# Nanobody mutations against a Maricaulis response regulator receiver protein

The starting design is a 118-residue nanobody (VHH) that sits against helices and neighbouring loops of its target, a response regulator receiver protein from Maricaulis. All structures and binding outcomes here are computed predictions, not measurements.

Target sequence: MRNRILIVDDDAVNREIFRWSLSGQCEIDELTSGVGAATRIVDVDYDLVVLDVMMPIVGGIEVVEDISRTRADLLPRILVVTAAMSQGLLEQLSPFPLAGVIERPYDPEQISKICEPFLNQH

Starting design: ELQLVESGGGLVQAGGSLTVSCAASGRTSSIIMTGWSRQAPGKERELVAVIVGENQTNYADTVKGRFTISRDNAKNTLYLQMNSLKPEDTAMYYCAAIILTRTYERYWGQGTQVTVSG

Predicted starting complex, target first:
Amino acid sequence: MRNRILIVDDDAVNREIFRWSLSGQCEIDELTSGVGAATRIVDVDYDLVVLDVMMPIVGGIEVVEDISRTRADLLPRILVVTAAMSQGLLEQLSPFPLAGVIERPYDPEQISKICEPFLNQH
Amino acid sequence: ELQLVESGGGLVQAGGSLTVSCAASGRTSSIIMTGWSRQAPGKERELVAVIVGENQTNYADTVKGRFTISRDNAKNTLYLQMNSLKPEDTAMYYCAAIILTRTYERYWGQGTQVTVSG
């Protein structure tokens, strides 16, 4: 069985970077907004969720907060991605045991390295 | 700017082979990913094969073992060698590249049609 990854990001190129870097190594699902993302994360047993912070309507922090109240055991599978790392963001996310918080743009070879620990679970 | 121009499409019988090419011009040194996607009528565009960074190649499961992606950096040309072609490989094949400057920028070619009969 292949590992399953969810990418939640409203920007098509950001999603393509992950899809292209990980194609053939795992099953990749995508959501183009944060709306319904928390439900999807709870309902599907993803090995890794790549979650953008800045999305219209429902942002990544709201999704993390929702998961923390419903299925906090899934938080270690969530990797938060941002274009604008800040002290404030890190403080907002500090209560949550996330897989990590990373800043883009990143080198495509770095994407494989970042995701590798989560792809070796099968 | 980056420009991508595909060539080499055509009509091929099932079981046959075809190579499509993509010539890149412009900011070719900024390319971080390049590859091929295809779109059959009434279907969504799907990734077929990609070169990531310097040497990492990834393939869709539907083409593994039959298709080979390669690149000639001296000619700024990307290739897709397609063997053991099936009617379901019929599609418009698009060359794609992503460059990184301060942000990610994606470029597509206009596509080349591959039609597999039989």
């Amino acid at each position: 069985m292949r590992n399953r990854i969810l990418i939640v990001d409203d920007d098509a190129v950001n999603r393509e970077i992950f899809r292209w870097s990980l194609s053939g190594q795992c099953e990749i699902d995508e959501l183009t907004s944060g709306v319904g993302a928390a439900t999807r994360i709870v309902d599907v047993d993803y090995d890794l969720v790549v979650l953008d912070v800045m999305m219209p309507i429902v942002g990544g922090i709201e999704v993390v907060e929702d998961i923390s109240r419903t299925r906090a055991d899934l938080l270690p599978r969530i990797l938060v991605v941002t274009a604008a790392m800040s002290q404030g963001l890190l403080e907002q996310l500090s209560p949550f045991p996330l897989a990590g918080v990373i800043e883009r743009p990143y080198d495509p070879e770095q994407i494989s390295k970042i995701c590798e620990p989560f792809l070796n679970q099968h | 700017e980056l420009q991508l121009v595909e060539s080499g499409g055509g009509l091929v019988q099932a079981g046959g082979s075809l190579t499509v090419s993509c010539a890149a011009s412009g900011r070719t040194s900024s390319i971080i990913m390049t590859g091929w996607s295809r779109q059959a009528p009434g279907k969504e565009r799907e990734l077929v094969a990609v070169i990531v960074g310097e040497n990492q190649t990834n393939y869709a499961d539907t083409v593994k073992g039959r298709f080979t992606i390669s690149r000639d950096n001296a000619k700024n040309t990307l290739y897709l060698q397609m063997n053991s072609l099936k009617p379901e490989d019929t599609a418009m094949y698009y060359c794609a590249a992503i460059i990184l400057t301060r942000t990610y920028e994606r470029y597509w070619g206009q596509g080349t049609q591959v039609t597999v009969s039989g």

Numbering runs sequentially along each chain and follows no antibody scheme. The binder surrounds target Trp20 with framework Leu47 and residues from its three binding loops: Met33 in CDR1, Val50 in CDR2, and Ala96 and Ile98 in CDR3. Binder Asn58 and Tyr104 hydrogen-bond to the target backbone, while binder Asp61 and Arg106 form salt bridges with target Arg2 and Glu16, respectively.

Each design is made from and compared with the baseline, the best design so far.

## I32F+T34M

Problem: What happens when I32F+T34M enlarges two CDR1 side chains?

Solution: The design ranks higher and becomes the baseline. Binder Ile32 rests only on target Pro108, whereas Phe32 also reaches Ile17, Tyr106 and Asp107. Binder position 34 goes from no steady contact to grazing target Trp20. The broad ring is the likelier contributor, though neither mutation is tested alone.

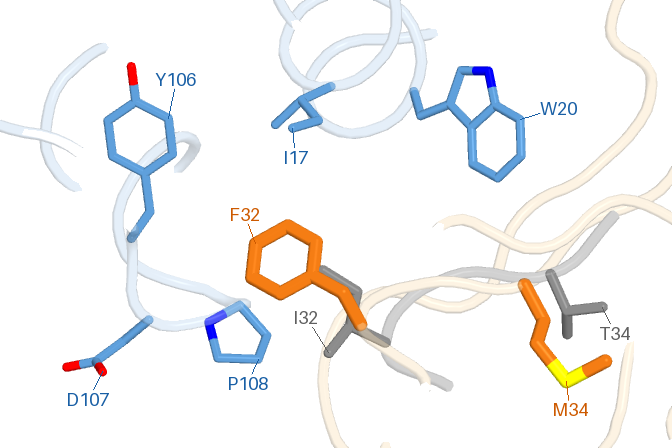
I32F+T34M, with old side chains in gray, new ones in orange, and target Ile17, Trp20, Tyr106, Asp107 and Pro108 in blue. Dashes in these pictures mark polar contacts in a single prediction; only those that persist from model to model count as bonds in the text.

## N55S+E105K

Problem: N55S+E105K shortens a CDR2 side chain and reverses a CDR3 charge. How does it fare?

Solution: It ranks about the same, so the baseline stays. Before and after, binder positions 55 and 105 only brush target Glu109 and Val13, respectively, which may explain the indifference.

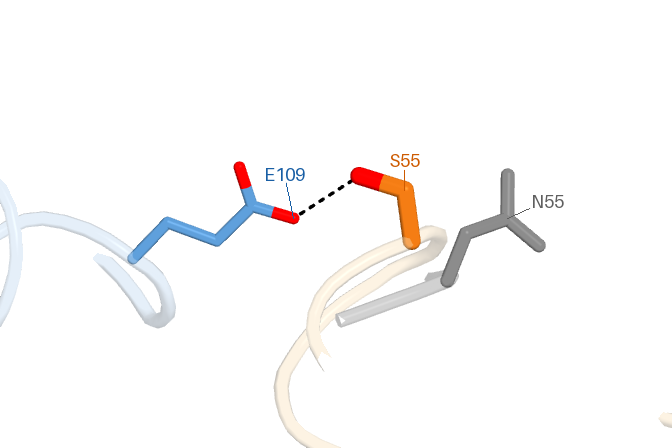
N55S beside target Glu109.

## N58S+L100F

Problem: What follows from N58S+L100F, a smaller residue in CDR2 and a larger one in CDR3?

Solution: Computed binding goes down sharply. In the baseline, binder Asn58 hydrogen-bonds to target Gln25 and the backbone of Trp20 and Ser21, while binder Leu100 lies against target Pro105. Serine may be too short or phenylalanine too bulky, but the mutant cannot be placed reliably enough to tell.

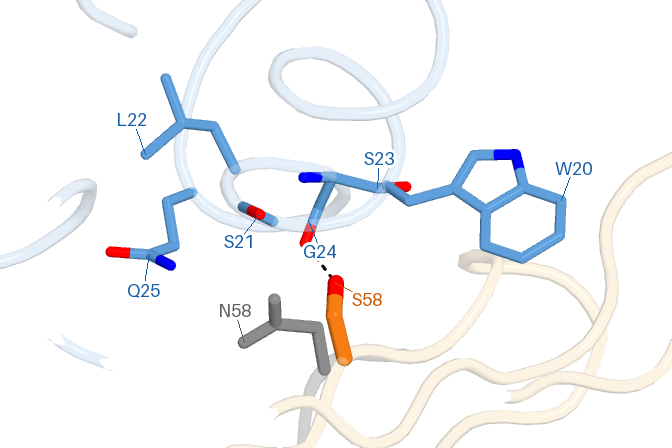
N58S with the target stretch from Trp20 to Gln25.

## F32H+Y104I

Problem: How does F32H+Y104I, replacing aromatic residues in CDR1 and CDR3, compare?

Solution: It comes out far behind in the prediction, with no dependable binding geometry. Binder Tyr104 ordinarily covers target Ile17, Arg104, Pro105 and Tyr106 and hydrogen-bonds to the Tyr106 backbone. Isoleucine has neither ring nor hydroxyl, and histidine is more polar than binder Phe32, so either change could be responsible.

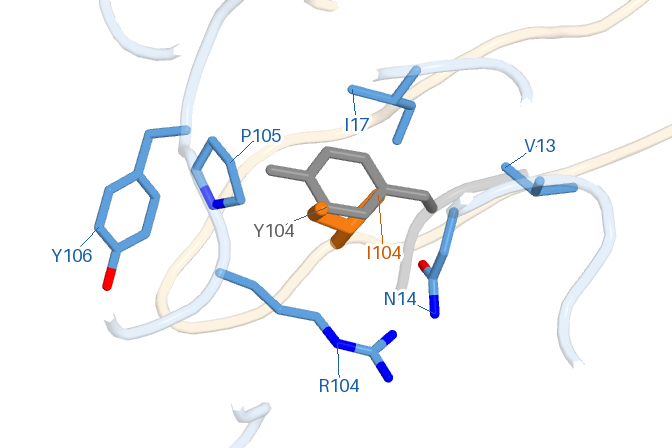
Y104I near target Ile17, Arg104, Pro105 and Tyr106.

## M34V+E54Y+N58S

Problem: Where does M34V+E54Y+N58S, spanning CDR1 and CDR2, rank?

Solution: It ranks far lower. Binder Val34 grazes target Trp20 as methionine does, and binder Tyr54 turns a marginal contact with target Glu109 into a backbone hydrogen bond. Binder Ser58, however, replaces the asparagine's network with a bond to the backbone of target Ser23. That lost network is a plausible cause, since both designs containing N58S fall well behind.

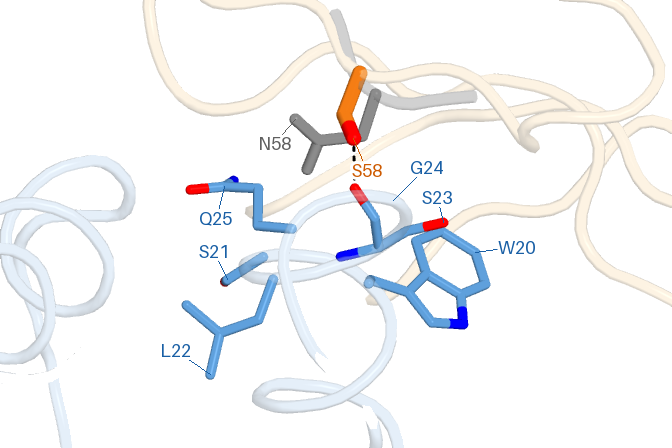
N58S beside target Trp20, Ser21, Ser23 and Gln25.

## F32V+R106N

Problem: F32V+R106N shrinks a CDR1 residue and removes a CDR3 charge. What is the effect?

Solution: The pair is predicted to impair binding. Of the phenylalanine's partners, binder Val32 keeps only target Pro108. Binder Asn106 trades the salt bridge with target Glu16 for a hydrogen bond and meets target Val13. Reduced coverage, the lost charge pair or both may be to blame.

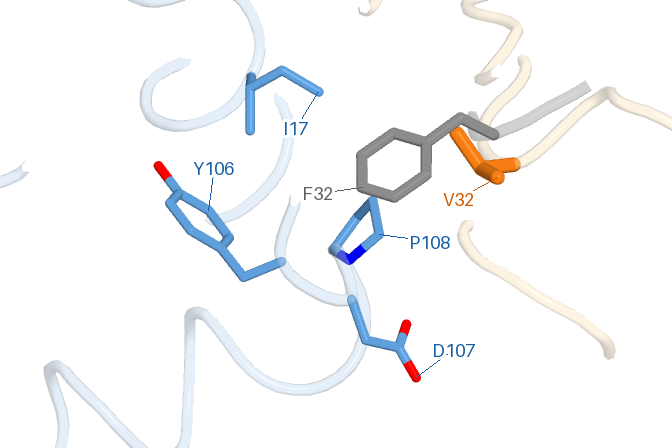
F32V with target Ile17, Tyr106, Asp107 and Pro108.

## N55S+E105K+R106L

Problem: What does N55S+E105K+R106L do, adding a CDR3 leucine to an earlier pair?

Solution: Computed binding goes up greatly, and this becomes the baseline. Binder Leu106 gives up the salt bridge with target Glu16 and settles against target Val13 and Trp20. Binder Ser55 now hydrogen-bonds to target Glu109, while binder Lys105 stays peripheral.

Because N55S+E105K alone changes little, R106L makes the difference in this combination. Burying nonpolar surface probably repays more than a salt bridge that must compete with water.

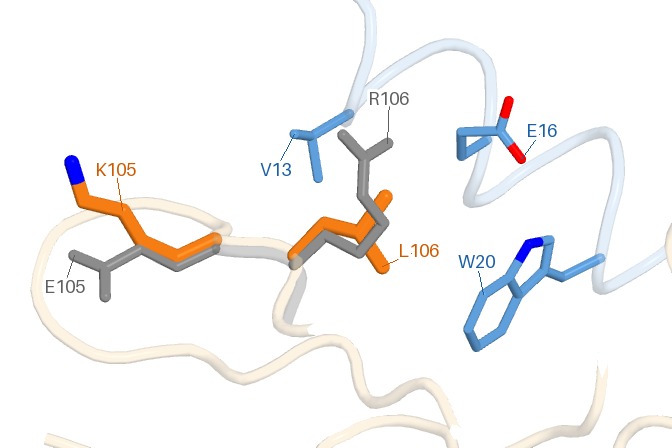
E105K+R106L near target Val13, Glu16 and Trp20.

## F32N+Y104P

Problem: How does F32N+Y104P, with an amide in CDR1 and proline in CDR3, perform?

Solution: It ranks lower. Binder Asn32 retains only target Pro108. Binder Pro104 touches target Val13 and Ile17 but loses the Arg104–Tyr106 loop, including the backbone hydrogen bond. New contacts elsewhere, such as a bond from binder Arg102 to the backbone of target Ala83, apparently do not compensate.

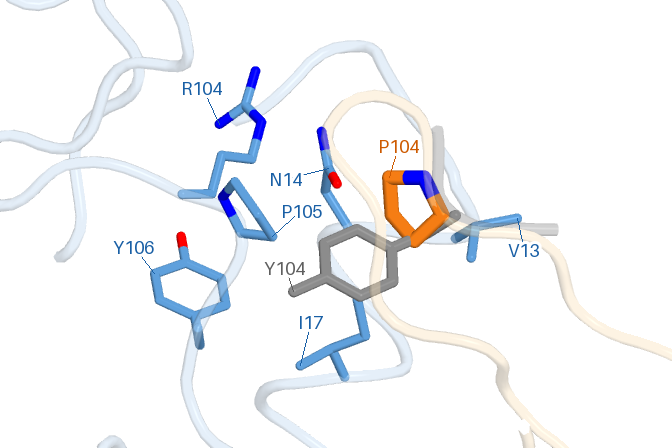
Y104P with target Val13, Ile17 and Arg104 through Tyr106.

## G53K+Y104M

Problem: G53K+Y104M puts flexible side chains into CDR2 and CDR3. What results?

Solution: The design ranks far lower, and its placement is uncertain. Binder Gly53 lies just within reach of target Pro108 and Glu109, where lysine might not fit. Methionine also cannot supply the hydroxyl of binder Tyr104. Both explanations remain tentative.

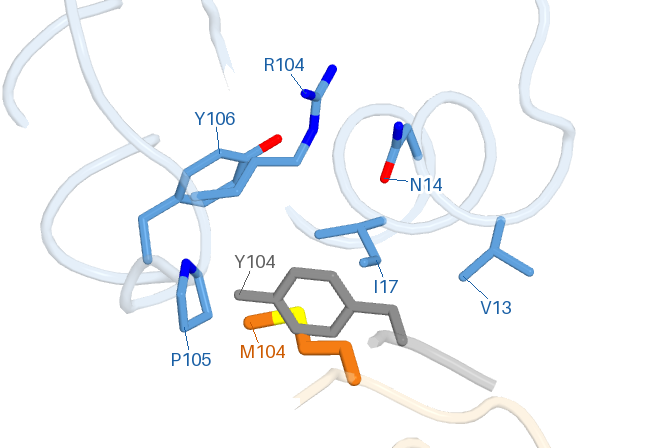
Y104M beside target Ile17, Arg104, Pro105 and Tyr106.

## F32I+L106R

Problem: What happens when F32I+L106R restores two starting residues?

Solution: Computed binding drops steeply. Binder Ile32 again reaches only target Pro108, and binder Arg106 leaves target Val13 and Trp20 to pair with Glu16. This supports the inference that nonpolar coverage matters more here than that salt bridge.

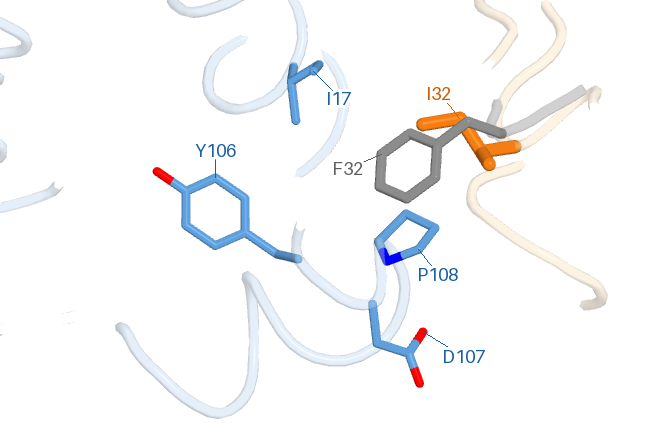
F32I near target Ile17, Tyr106, Asp107 and Pro108.

## V50M+V52R

Problem: How does lengthening two CDR2 side chains through V50M+V52R affect the prediction?

Solution: It is predicted to impair binding severely. In the baseline, binder Val50 meets target Trp20, and binder Val52 sits against target Pro108 and Glu109. Although arginine could in principle pair with that glutamate, longer residues may crowd the interface. No trustworthy arrangement emerges to confirm this.

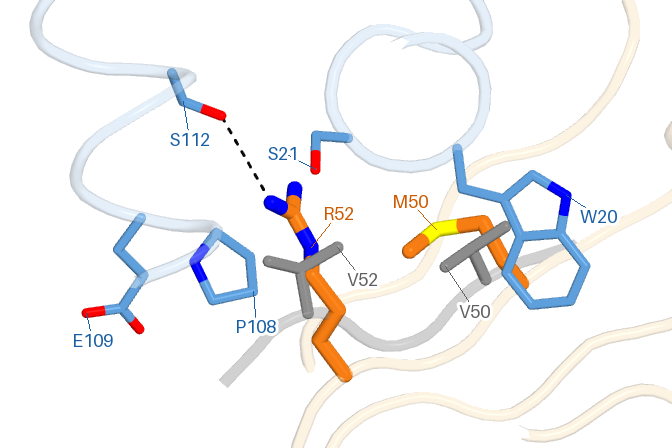
V50M+V52R with target Trp20, Pro108 and Glu109.

## M33A+Q56K+L106V

Problem: M33A+Q56K+L106V alters all three binding loops. Where does it land?

Solution: It comes out behind in the prediction. Binder Ala33 keeps the methionine's contact with target Trp20, but binder Val106 loses that ring and holds only target Val13. Binder Lys56 lies against target Glu109, without the glutamine's hydrogen bonds to target Ser112 and the Ser21 backbone. Either loss could account for the decline.

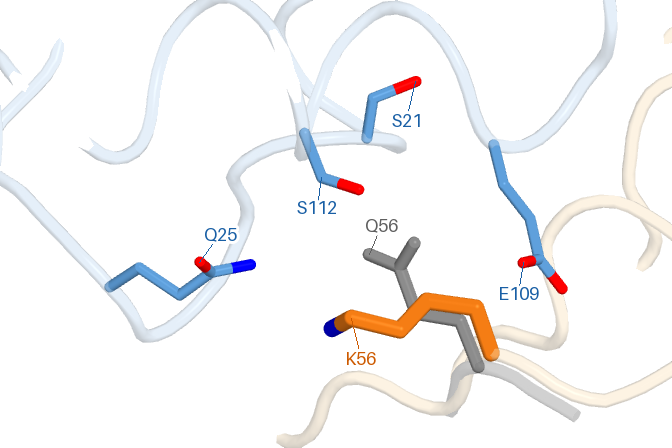
Q56K among target Ser21, Gln25, Glu109 and Ser112.

## M33A+A97F

Problem: What about M33A+A97F, which trims CDR1 and adds a ring to CDR3?

Solution: The pair is predicted to improve binding and joins the baseline. Binder Ala33 still contacts target Trp20, which binder Phe97, like the alanine before it, only skims. Binder Phe32 loses target Asp107. These contacts do not explain the gain, and neither mutation can take sole credit.

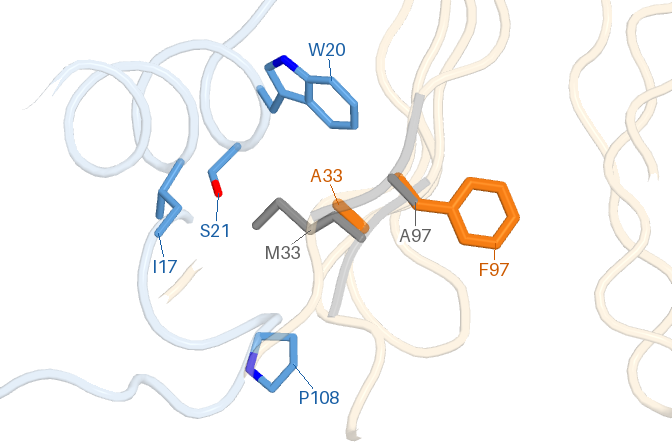
M33A+A97F near target Ile17, Trp20, Ser21 and Pro108.

## G35L+S55H

Problem: How does G35L+S55H, adding bulk to CDR1 and CDR2, rank?

Solution: It ranks far lower, without a reliable model of the complex. Binder Gly35 sits at the edge of target Trp20, where leucine may lack room. Histidine may also disturb the hydrogen bonds between binder Ser55 and target Glu109.

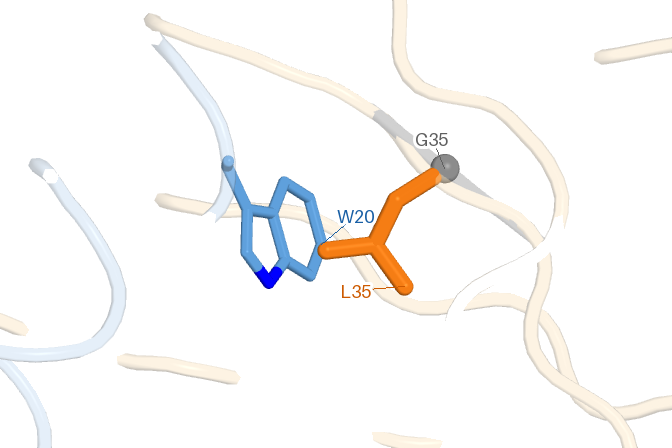
G35L laid onto the baseline's pose, beside target Trp20.

## L100I+Y104T

Problem: L100I+Y104T places two beta-branched residues in CDR3. What follows?

Solution: Computed binding goes down a long way. Binder Ile100 keeps target Pro105 and adds Ile17. Binder Thr104 contacts target Val13 and Ile17 but loses the Arg104–Tyr106 loop, suggesting that a hydroxyl on so short a side chain cannot stand in for tyrosine's.

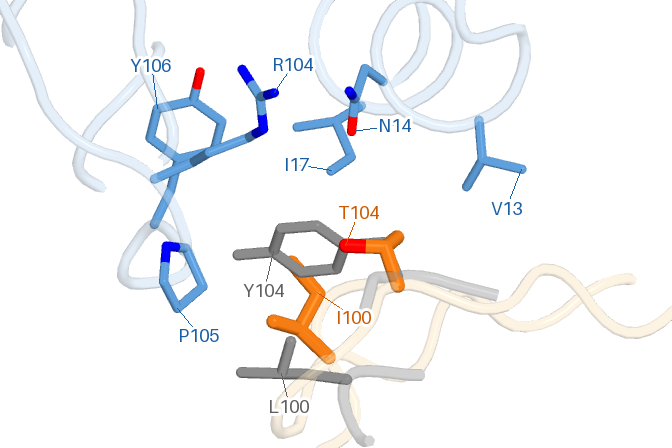
L100I+Y104T with target Val13, Ile17, Pro105 and Tyr106.

## Q56K+A96I

Problem: What comes of Q56K+A96I, a charge in CDR2 and a larger residue in CDR3?

Solution: The design falls far behind in the prediction, and its contacts cannot be assigned with confidence. Baseline binder Gln56 hydrogen-bonds with target Ser21, Glu109 and Ser112, while binder Ala96 abuts target Trp20. Lysine may break that network, and isoleucine may crowd the ring.

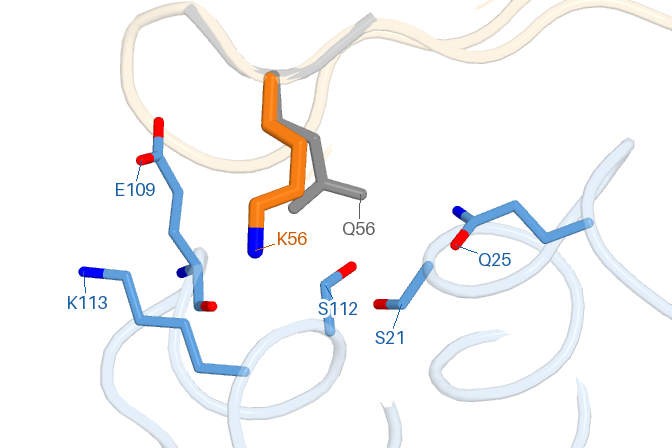
Q56K laid onto the baseline's pose, near target Ser21, Glu109, Ser112 and Lys113.

## L100D+Y104F

Problem: L100D+Y104F adds a charge and removes a hydroxyl in CDR3. How does it compare?

Solution: It ranks far lower. Binder Asp100 scarcely reaches target Pro105, a nonpolar partner better suited to leucine. Binder Phe104 retains target Ile17, Pro105 and Tyr106 but loses target Arg104 and the backbone hydrogen bond. Both changes plausibly contribute.

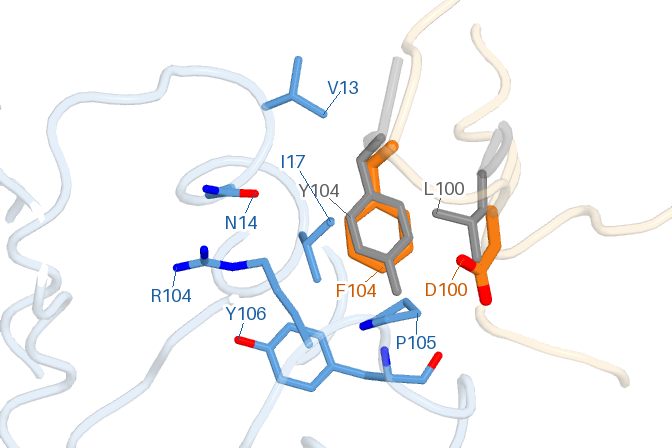
L100D+Y104F beside target Ile17, Arg104, Pro105 and Tyr106.

## I32F+M33A+T34M+N55S+A97F+E105K+R106L

The best design overall carries these seven mutations. It ranks far higher than the start and has a confidently predicted interface.

Final sequence: ELQLVESGGGLVQAGGSLTVSCAASGRTSSIFAMGWSRQAPGKERELVAVIVGESQTNYADTVKGRFTISRDNAKNTLYLQMNSLKPEDTAMYYCAFIILTRTYKLYWGQGTQVTVSG

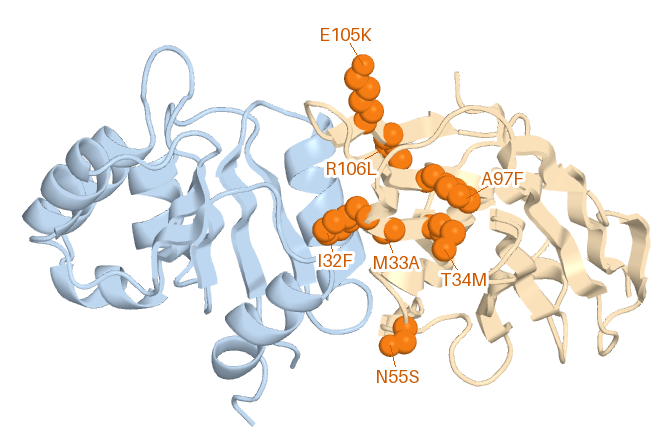
The whole final complex, with the target in pale blue, the binder in pale orange and side chains that differ from the start as orange spheres.

## What this target wants from a binder

The predictions favor nonpolar coverage of target Val13, Ile17, Trp20, Pro105 and Pro108. On the binder, that means phenylalanine at 32, leucine at 106, and aliphatic residues such as Ile98 and Leu100. Binder position 104 favors tyrosine, which both covers this surface and bonds to the target backbone. Around that core, the predictions favor neutral hydrogen-bonding residues in CDR2, especially Gln56 and Asn58, with Ser55 engaging target Glu109.

They disfavor replacing binder Phe32 or Tyr104, shortening Asn58, and placing lysine at 56, aspartate at 100 or arginine at 106. Designs with extra bulk at binder positions 35, 50, 52, 53 or 96 also rank far lower. Because the mutations come in groups, most of these preferences are inferences, and leucine at 106 has the most direct support.